The target is the UPF0235 protein FHS83_001546 from Alphaproteobacteria, or possibly one domain of it.

Target sequence: MDETVTFHVRLTPKGGRDAVEGWETASDGSRHVKARVRAVPEDGKANAALVQLLAKTLGVPKSAIEIVAGATARLKRIEARGENLRARLEAL

Starting nanobody (VHH), numbered sequentially along the chain: QVQLVESGGGLVQPGGRLRLSCAASGFSIRSVTMQWYRQSPGTERELVAAIKAGSGATDYGDSVKGRFTISRDNAKTTVYLEMNSLKPEDTATYYCSAEDSFLQYWGRGTQVTVSS

All structures and outcomes described here come from computed predictions of the interface, and none reflects a measured affinity.

## Mutant 1: F102M and L103Y

The first mutant carries two swaps in the nanobody's CDR3, F102M and L103Y. In the starting design, which serves as the parent, F102 rests against target W23, and L103 lies among target F7, R86 and L89. The pair ranks lower and is discarded. The prediction finds no reliable binding arrangement, so the new residues cannot be assigned contacts. Either swap could disturb this largely hydrophobic patch, and this mutant alone cannot separate them.

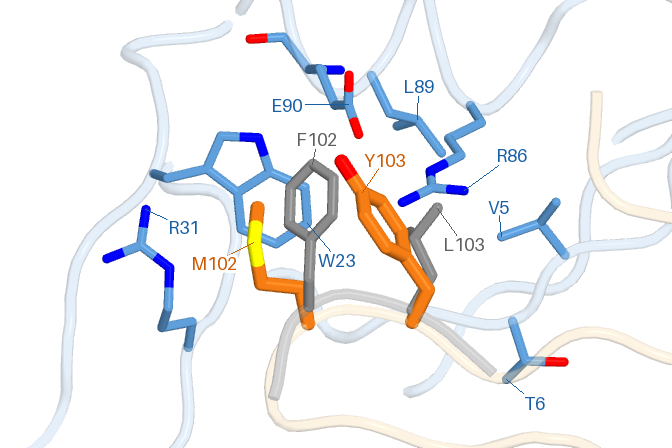
F102M and L103Y near target W23, R31, R86 and L89, with old side chains in gray, new ones in orange and target residues in blue. These views use one predicted model apiece and draw its polar contacts as dashes; the description keeps to bonds found in a majority of the models.

## Mutant 2: L103Y

Here L103Y is made alone, replacing the leucine that touches target F7, R86 and L89. The calculation strongly disfavors it, more so than the preceding pair, and again the complex is uncertain. Tyrosine is longer and more rigid than leucine and ends in a polar hydroxyl, so it probably fits poorly in a space suited to a compact aliphatic group.

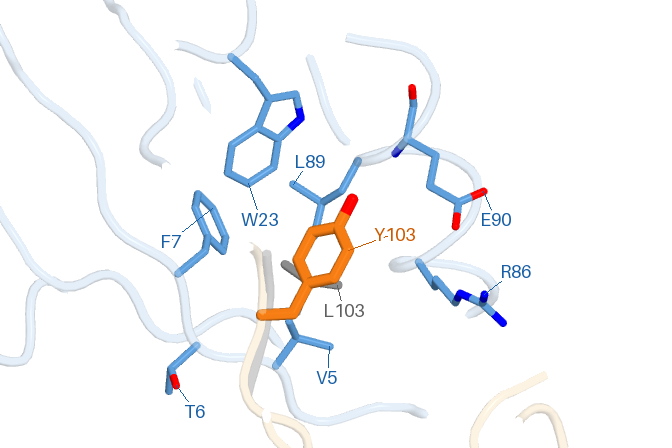
L103Y beside target V5, F7, W23, R86 and L89.

## Mutant 3: Q104L and Y105D

The swaps Q104L and Y105D lie further along CDR3. Q104 pairs its backbone with that of target T6, a strand residue, and also hydrogen bonds to T6 and R77. Y105 lies against target V5 and R86 and hydrogen bonds to the latter. The modelled interaction gets much weaker, with no dependable placement of the nanobody. Leucine cannot form side-chain hydrogen bonds, while aspartate replaces a broad ring with a small charge beside a valine. Both are plausible costs, but their shares are unknown.

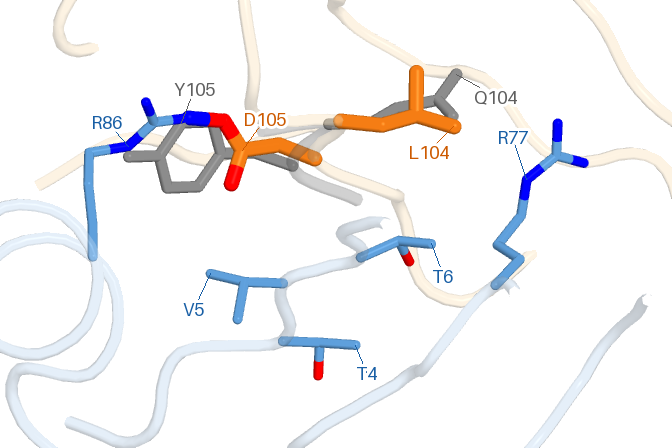
Q104L and Y105D with target T4, V5, T6, R77 and R86.

## Mutant 4: Q104P

Q104P puts proline at the position that hydrogen bonds to the target's T6 backbone and to R77. This mutant ranks far below the parent and yields no trustworthy complex. Proline lacks an amide hydrogen and restricts the backbone, which likely spoils the pairing with the target strand. It also gives up glutamine's polar side chain.

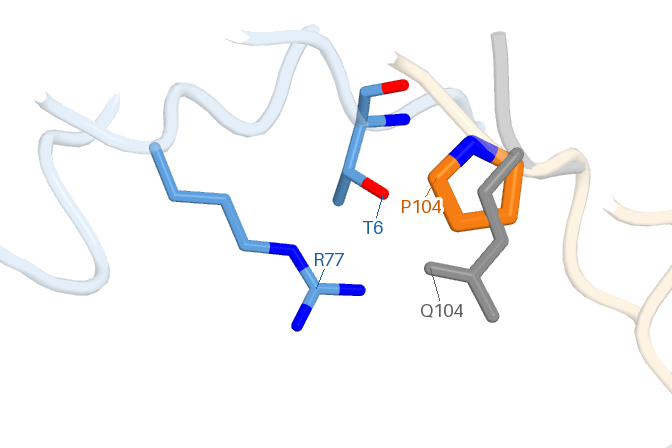
Q104P, overlaid on the parent's pose, near target T6 and R77.

## Mutant 5: F102Y and Y105K

F102Y adds a hydroxyl to the ring that touches target W23, and Y105K replaces the ring lying on target V5 and R86. Together they are heavily disfavored by the calculation, and their contacts cannot be established. A lysine near R86 could introduce repulsion while losing aromatic packing, although a contribution from Y102 cannot be excluded.

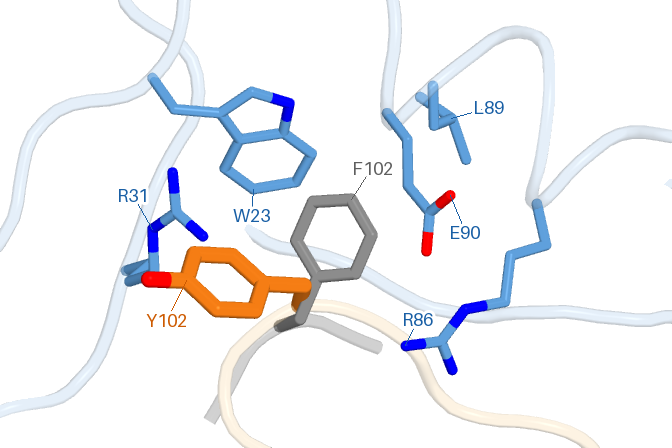
F102Y, superimposed on the parent's pose, with target W23, R31, R86, L89 and E90.

## Mutant 6: Q104R

Q104R replaces the glutamine that hydrogen bonds to target T6 and R77 with a longer, positively charged residue. The mutant ranks lower, though the drop is smaller than with proline, and its binding geometry is unresolved. Arginine can still offer a normal backbone to the target strand, but its charge may be unwelcome beside R77. The starting design remains the parent.

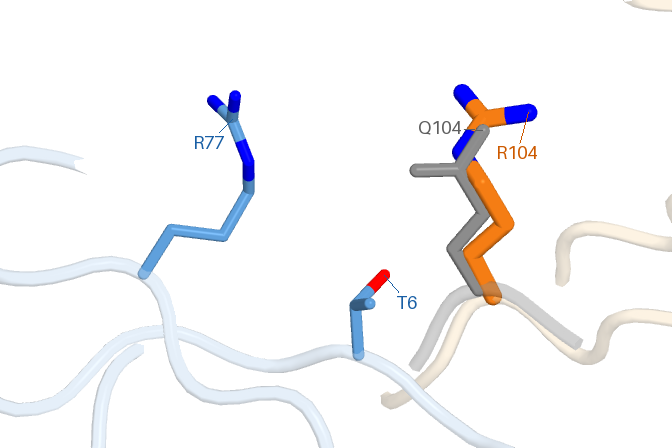
Q104R alongside target T6 and R77.

## Mutant 7: S101G and F102L

S101G and F102L shrink two neighboring CDR3 side chains. In the parent, S101 forms a backbone hydrogen bond with the backbone of target R31, and F102 touches target W23. The modelled interaction gets stronger, and this mutant becomes the parent.

L102 now contacts both W23 and R31, whereas G101 only grazes R31. Nearby, the nanobody's D100 loses its salt bridge to target R86 and comes close to the like-charged E90. These mixed changes do not readily explain the gain. A smaller, more flexible loop may settle more easily against the target, but neither swap can be credited individually.

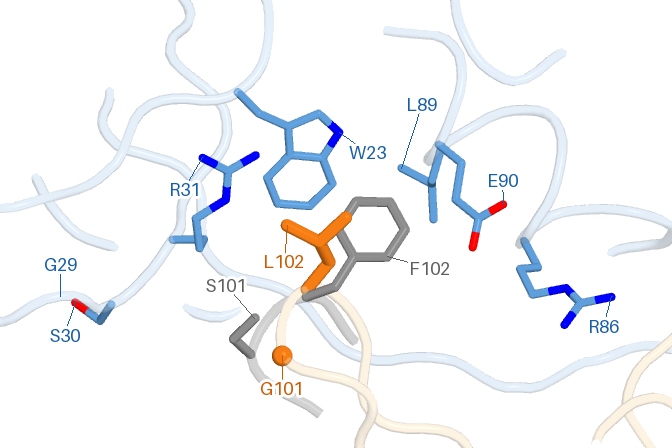
S101G and F102L near target W23, G29, S30 and R31.

## Mutant 8: L102W and L103H

L102W and L103H introduce rings at adjacent positions. In the new parent, L102 touches target W23 and R31, and L103 sits among target F7, W23, R86 and L89. The calculation disfavors the pair by a wide margin and cannot place the nanobody with confidence. Tryptophan may crowd the loop, and histidine brings polarity to a mostly hydrophobic site. Either could account for the loss.

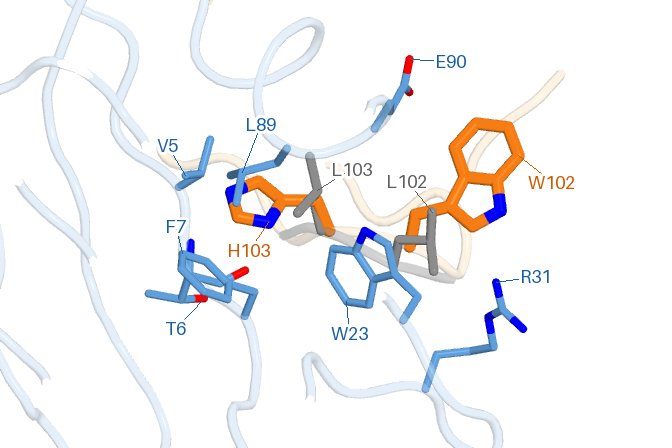
L102W and L103H, laid over the parent's pose, with target F7, W23, R31 and L89.

## Mutant 9: Y105K

Y105K now appears by itself, removing the ring that rests on target V5 and R86. It ranks much lower, and no reliable complex emerges. The lysine alone is therefore enough to cause a large predicted loss in this parent. Since the mutant carrying aspartate also fared badly, the site may need an uncharged packing surface more than a charge of either sign.

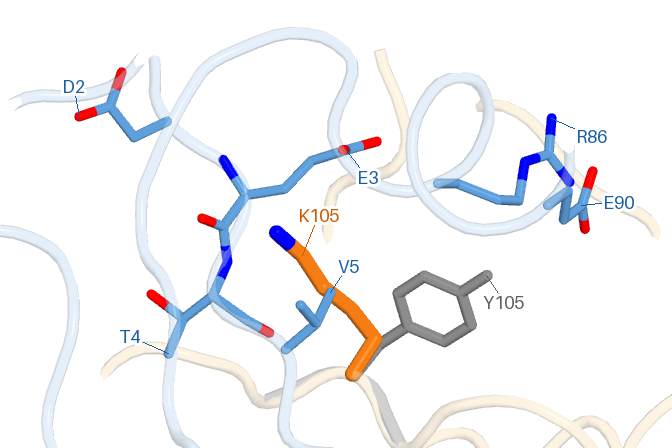
Y105K, placed on the parent's pose, near target E3, T4, V5 and R86.

## Mutant 10: F27W

F27W enlarges a CDR1 residue that makes only marginal contact with target R86. The modelled interaction gets weaker. W27 likewise just brushes R86, so the contacts offer no explanation. The larger ring might disturb the nanobody's own loop packing, and the parent keeps F27.

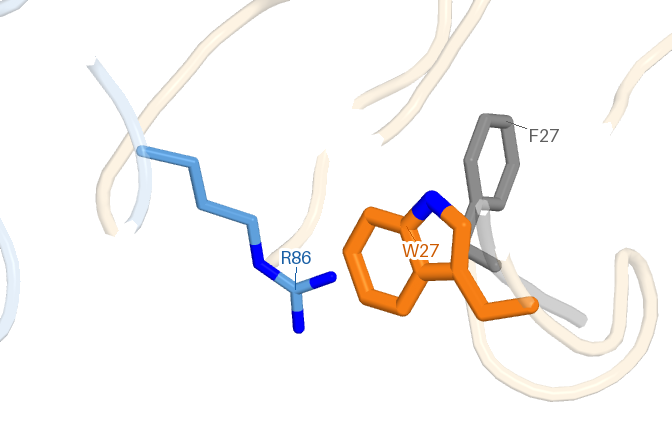
F27W near target R86.

## Mutant 11: L102G

L102G removes the CDR3 side chain that lies against target W23 and R31. The swap is favored by the calculation and is carried forward together with G101.

G102 makes only light contact with target T6, F7, H8, W23 and R31, but its neighbors adjust. G101 gains a backbone hydrogen bond to R31, and L103 trades its contact with target R86 for one with V5. The likely benefit is a better-seated loop, since glycine takes little room and permits backbone angles that other residues resist. A side chain that touches the target can thus still be dispensable.

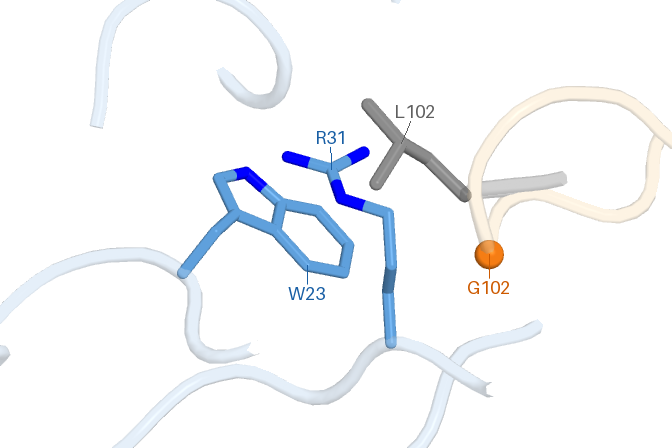
L102G beside target W23 and R31.

## Mutant 12: L103Y

L103Y is now made next to the two glycines, where the leucine nestles among target V5, F7, W23 and L89. The mutant falls far below the parent in the ranking and has no well-defined binding mode. Extra freedom in the loop does not rescue tyrosine, which suggests that the restriction comes from the shape and hydrophobicity of the target pocket.

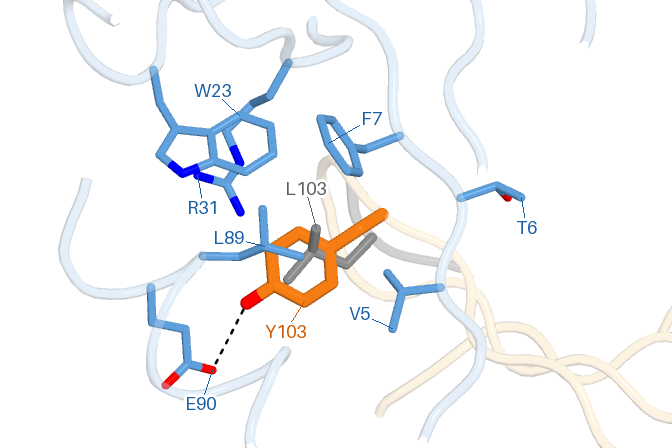
L103Y in the glycine-containing loop, with target V5, F7, W23 and L89.

## Mutant 13: G101P and L103F

G101P stiffens the residue whose backbone hydrogen bonds to target R31, and L103F replaces the leucine held by target V5, F7, W23 and L89. The modelled interaction becomes far weaker.

P101 retains the bond to R31. F103 still touches V5, F7 and W23, but loses L89 and meets target R86 and E90 instead, while the nanobody's Y105 gains a hydrogen bond to R86. With so much contact preserved, the size of the loss is not well explained. A poorly fitting ring would agree with the other results at 103, but proline may also strain the loop.

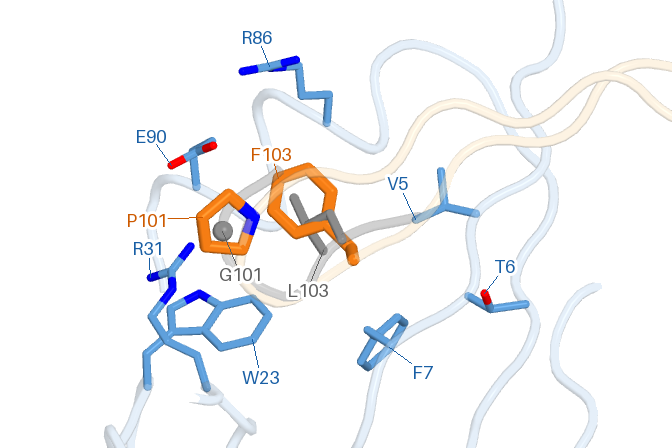
G101P and L103F with target V5, F7, W23, R31, R86 and E90.

## Mutant 14: Y105F

Y105F removes the hydroxyl from the CDR3 ring that lies on target V5 and R86. This mutant ranks higher and takes over as the parent. F105 keeps both contacts and adds packing against target E3. The hydroxyl makes no hydrogen bond to the target in the preceding parent, so removing it probably costs little and may let the ring sit more snugly. Together with the lysine result, this points to the ring as the useful part of the residue.

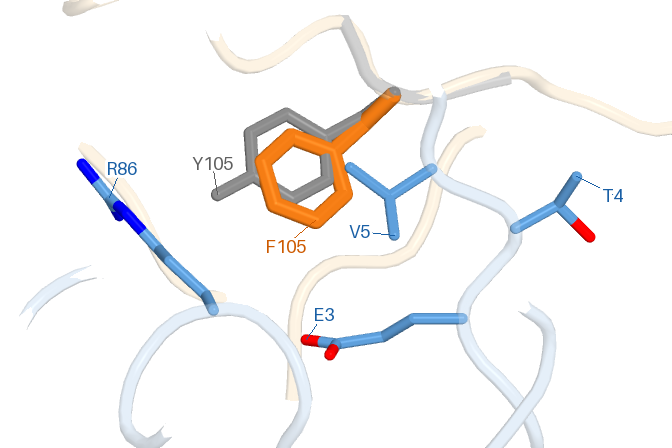
Y105F against target E3, T4, V5 and R86.

## Mutant 15: D100E

D100E lengthens an acidic CDR3 side chain by one methylene. In the current parent, D100 again forms a salt bridge with target R86 while remaining near target E90. The ranking is essentially unchanged, and the parent keeps aspartate. E100 has the same attractive and repulsive neighbors, so the added reach seems to leave their balance intact.

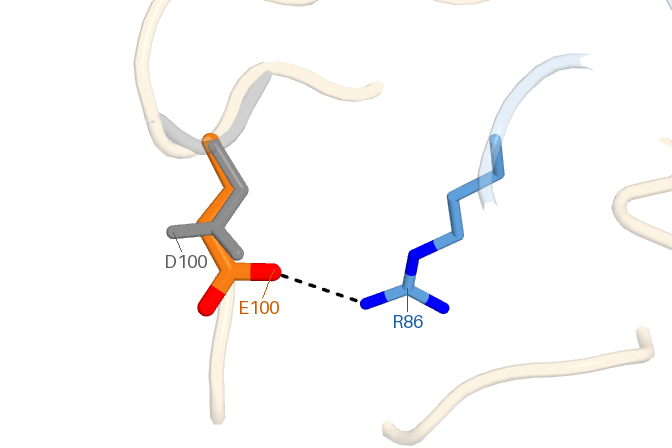
D100E next to target R86.

## Mutant 16: G54K

G54K adds a long, charged side chain in CDR2, where the glycine has no persistent contact with the target. The calculation shows no appreciable preference, and the swap is not kept. K54 also makes no lasting contact, so this position probably lies outside the interface.

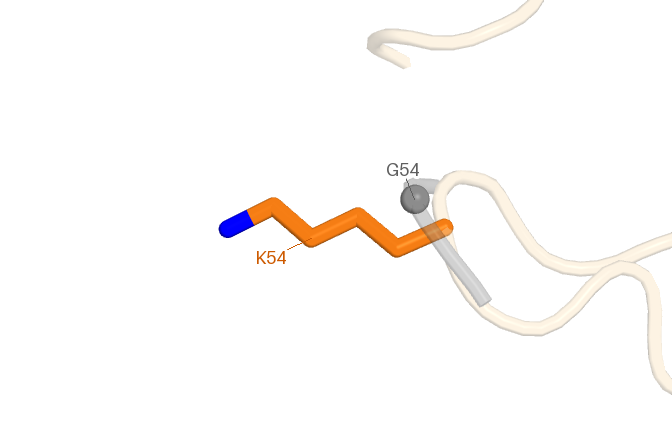
G54K, with no target residue near enough to be shown.

## The resulting design and what the target favors

The best design overall is mutant 14, which differs from the start by S101G, F102G and Y105F. It ranks far higher than the starting nanobody, and its interface is predicted with confidence.

Final sequence: QVQLVESGGGLVQPGGRLRLSCAASGFSIRSVTMQWYRQSPGTERELVAAIKAGSGATDYGDSVKGRFTISRDNAKTTVYLEMNSLKPEDTATYYCSAEDGGLQFWGRGTQVTVSS

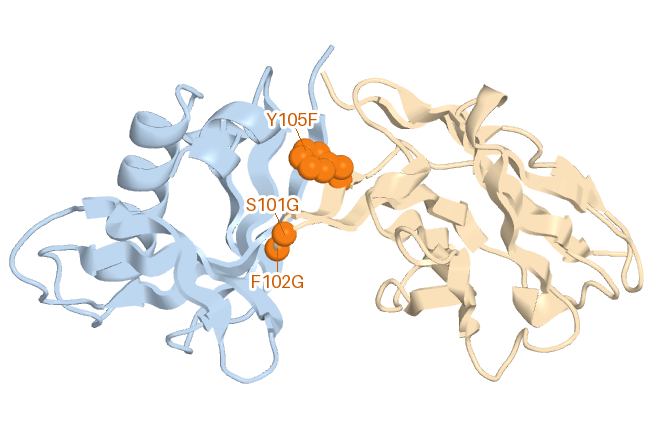
The whole final complex, with the target in pale blue, the nanobody in pale orange and the side chains that differ from the start as orange spheres.

The predictions favor a binder that runs its backbone along the target's N-terminal strand. Nanobody Q104 pairs with target T6, and framework W106 pairs with and packs against target T4 while also hydrogen bonding to T6. The nanobody's own N-terminus adds support, with Q1 bonding to the backbone of target N84, V2 contacting target E3 and R86, and Q3 resting on target M1. These framework positions are not varied here, so their side-chain preferences are unknown.

Within CDR3, the calculation favors a compact hydrophobic leucine at 103, between target V5, F7, W23 and L89, and a nonpolar phenylalanine ring at 105, over target E3, V5 and R86. Glutamine is preferred at 104. Glycine is favored at 102, alongside a glycine at 101 whose backbone bonds to target R31. At 100, either acidic residue serves to pair with target R86.

The predictions argue against rings at 103, proline or arginine at 104, lysine and possibly aspartate at 105, and tryptophan at 27. Bulk at 102 and proline at 101 also appear best avoided, though the evidence on proline comes only from a double swap. Overall, the modelled interface rewards a flexible loop that preserves strand pairing and presents a leucine and a phenylalanine to the target's hydrophobic surface.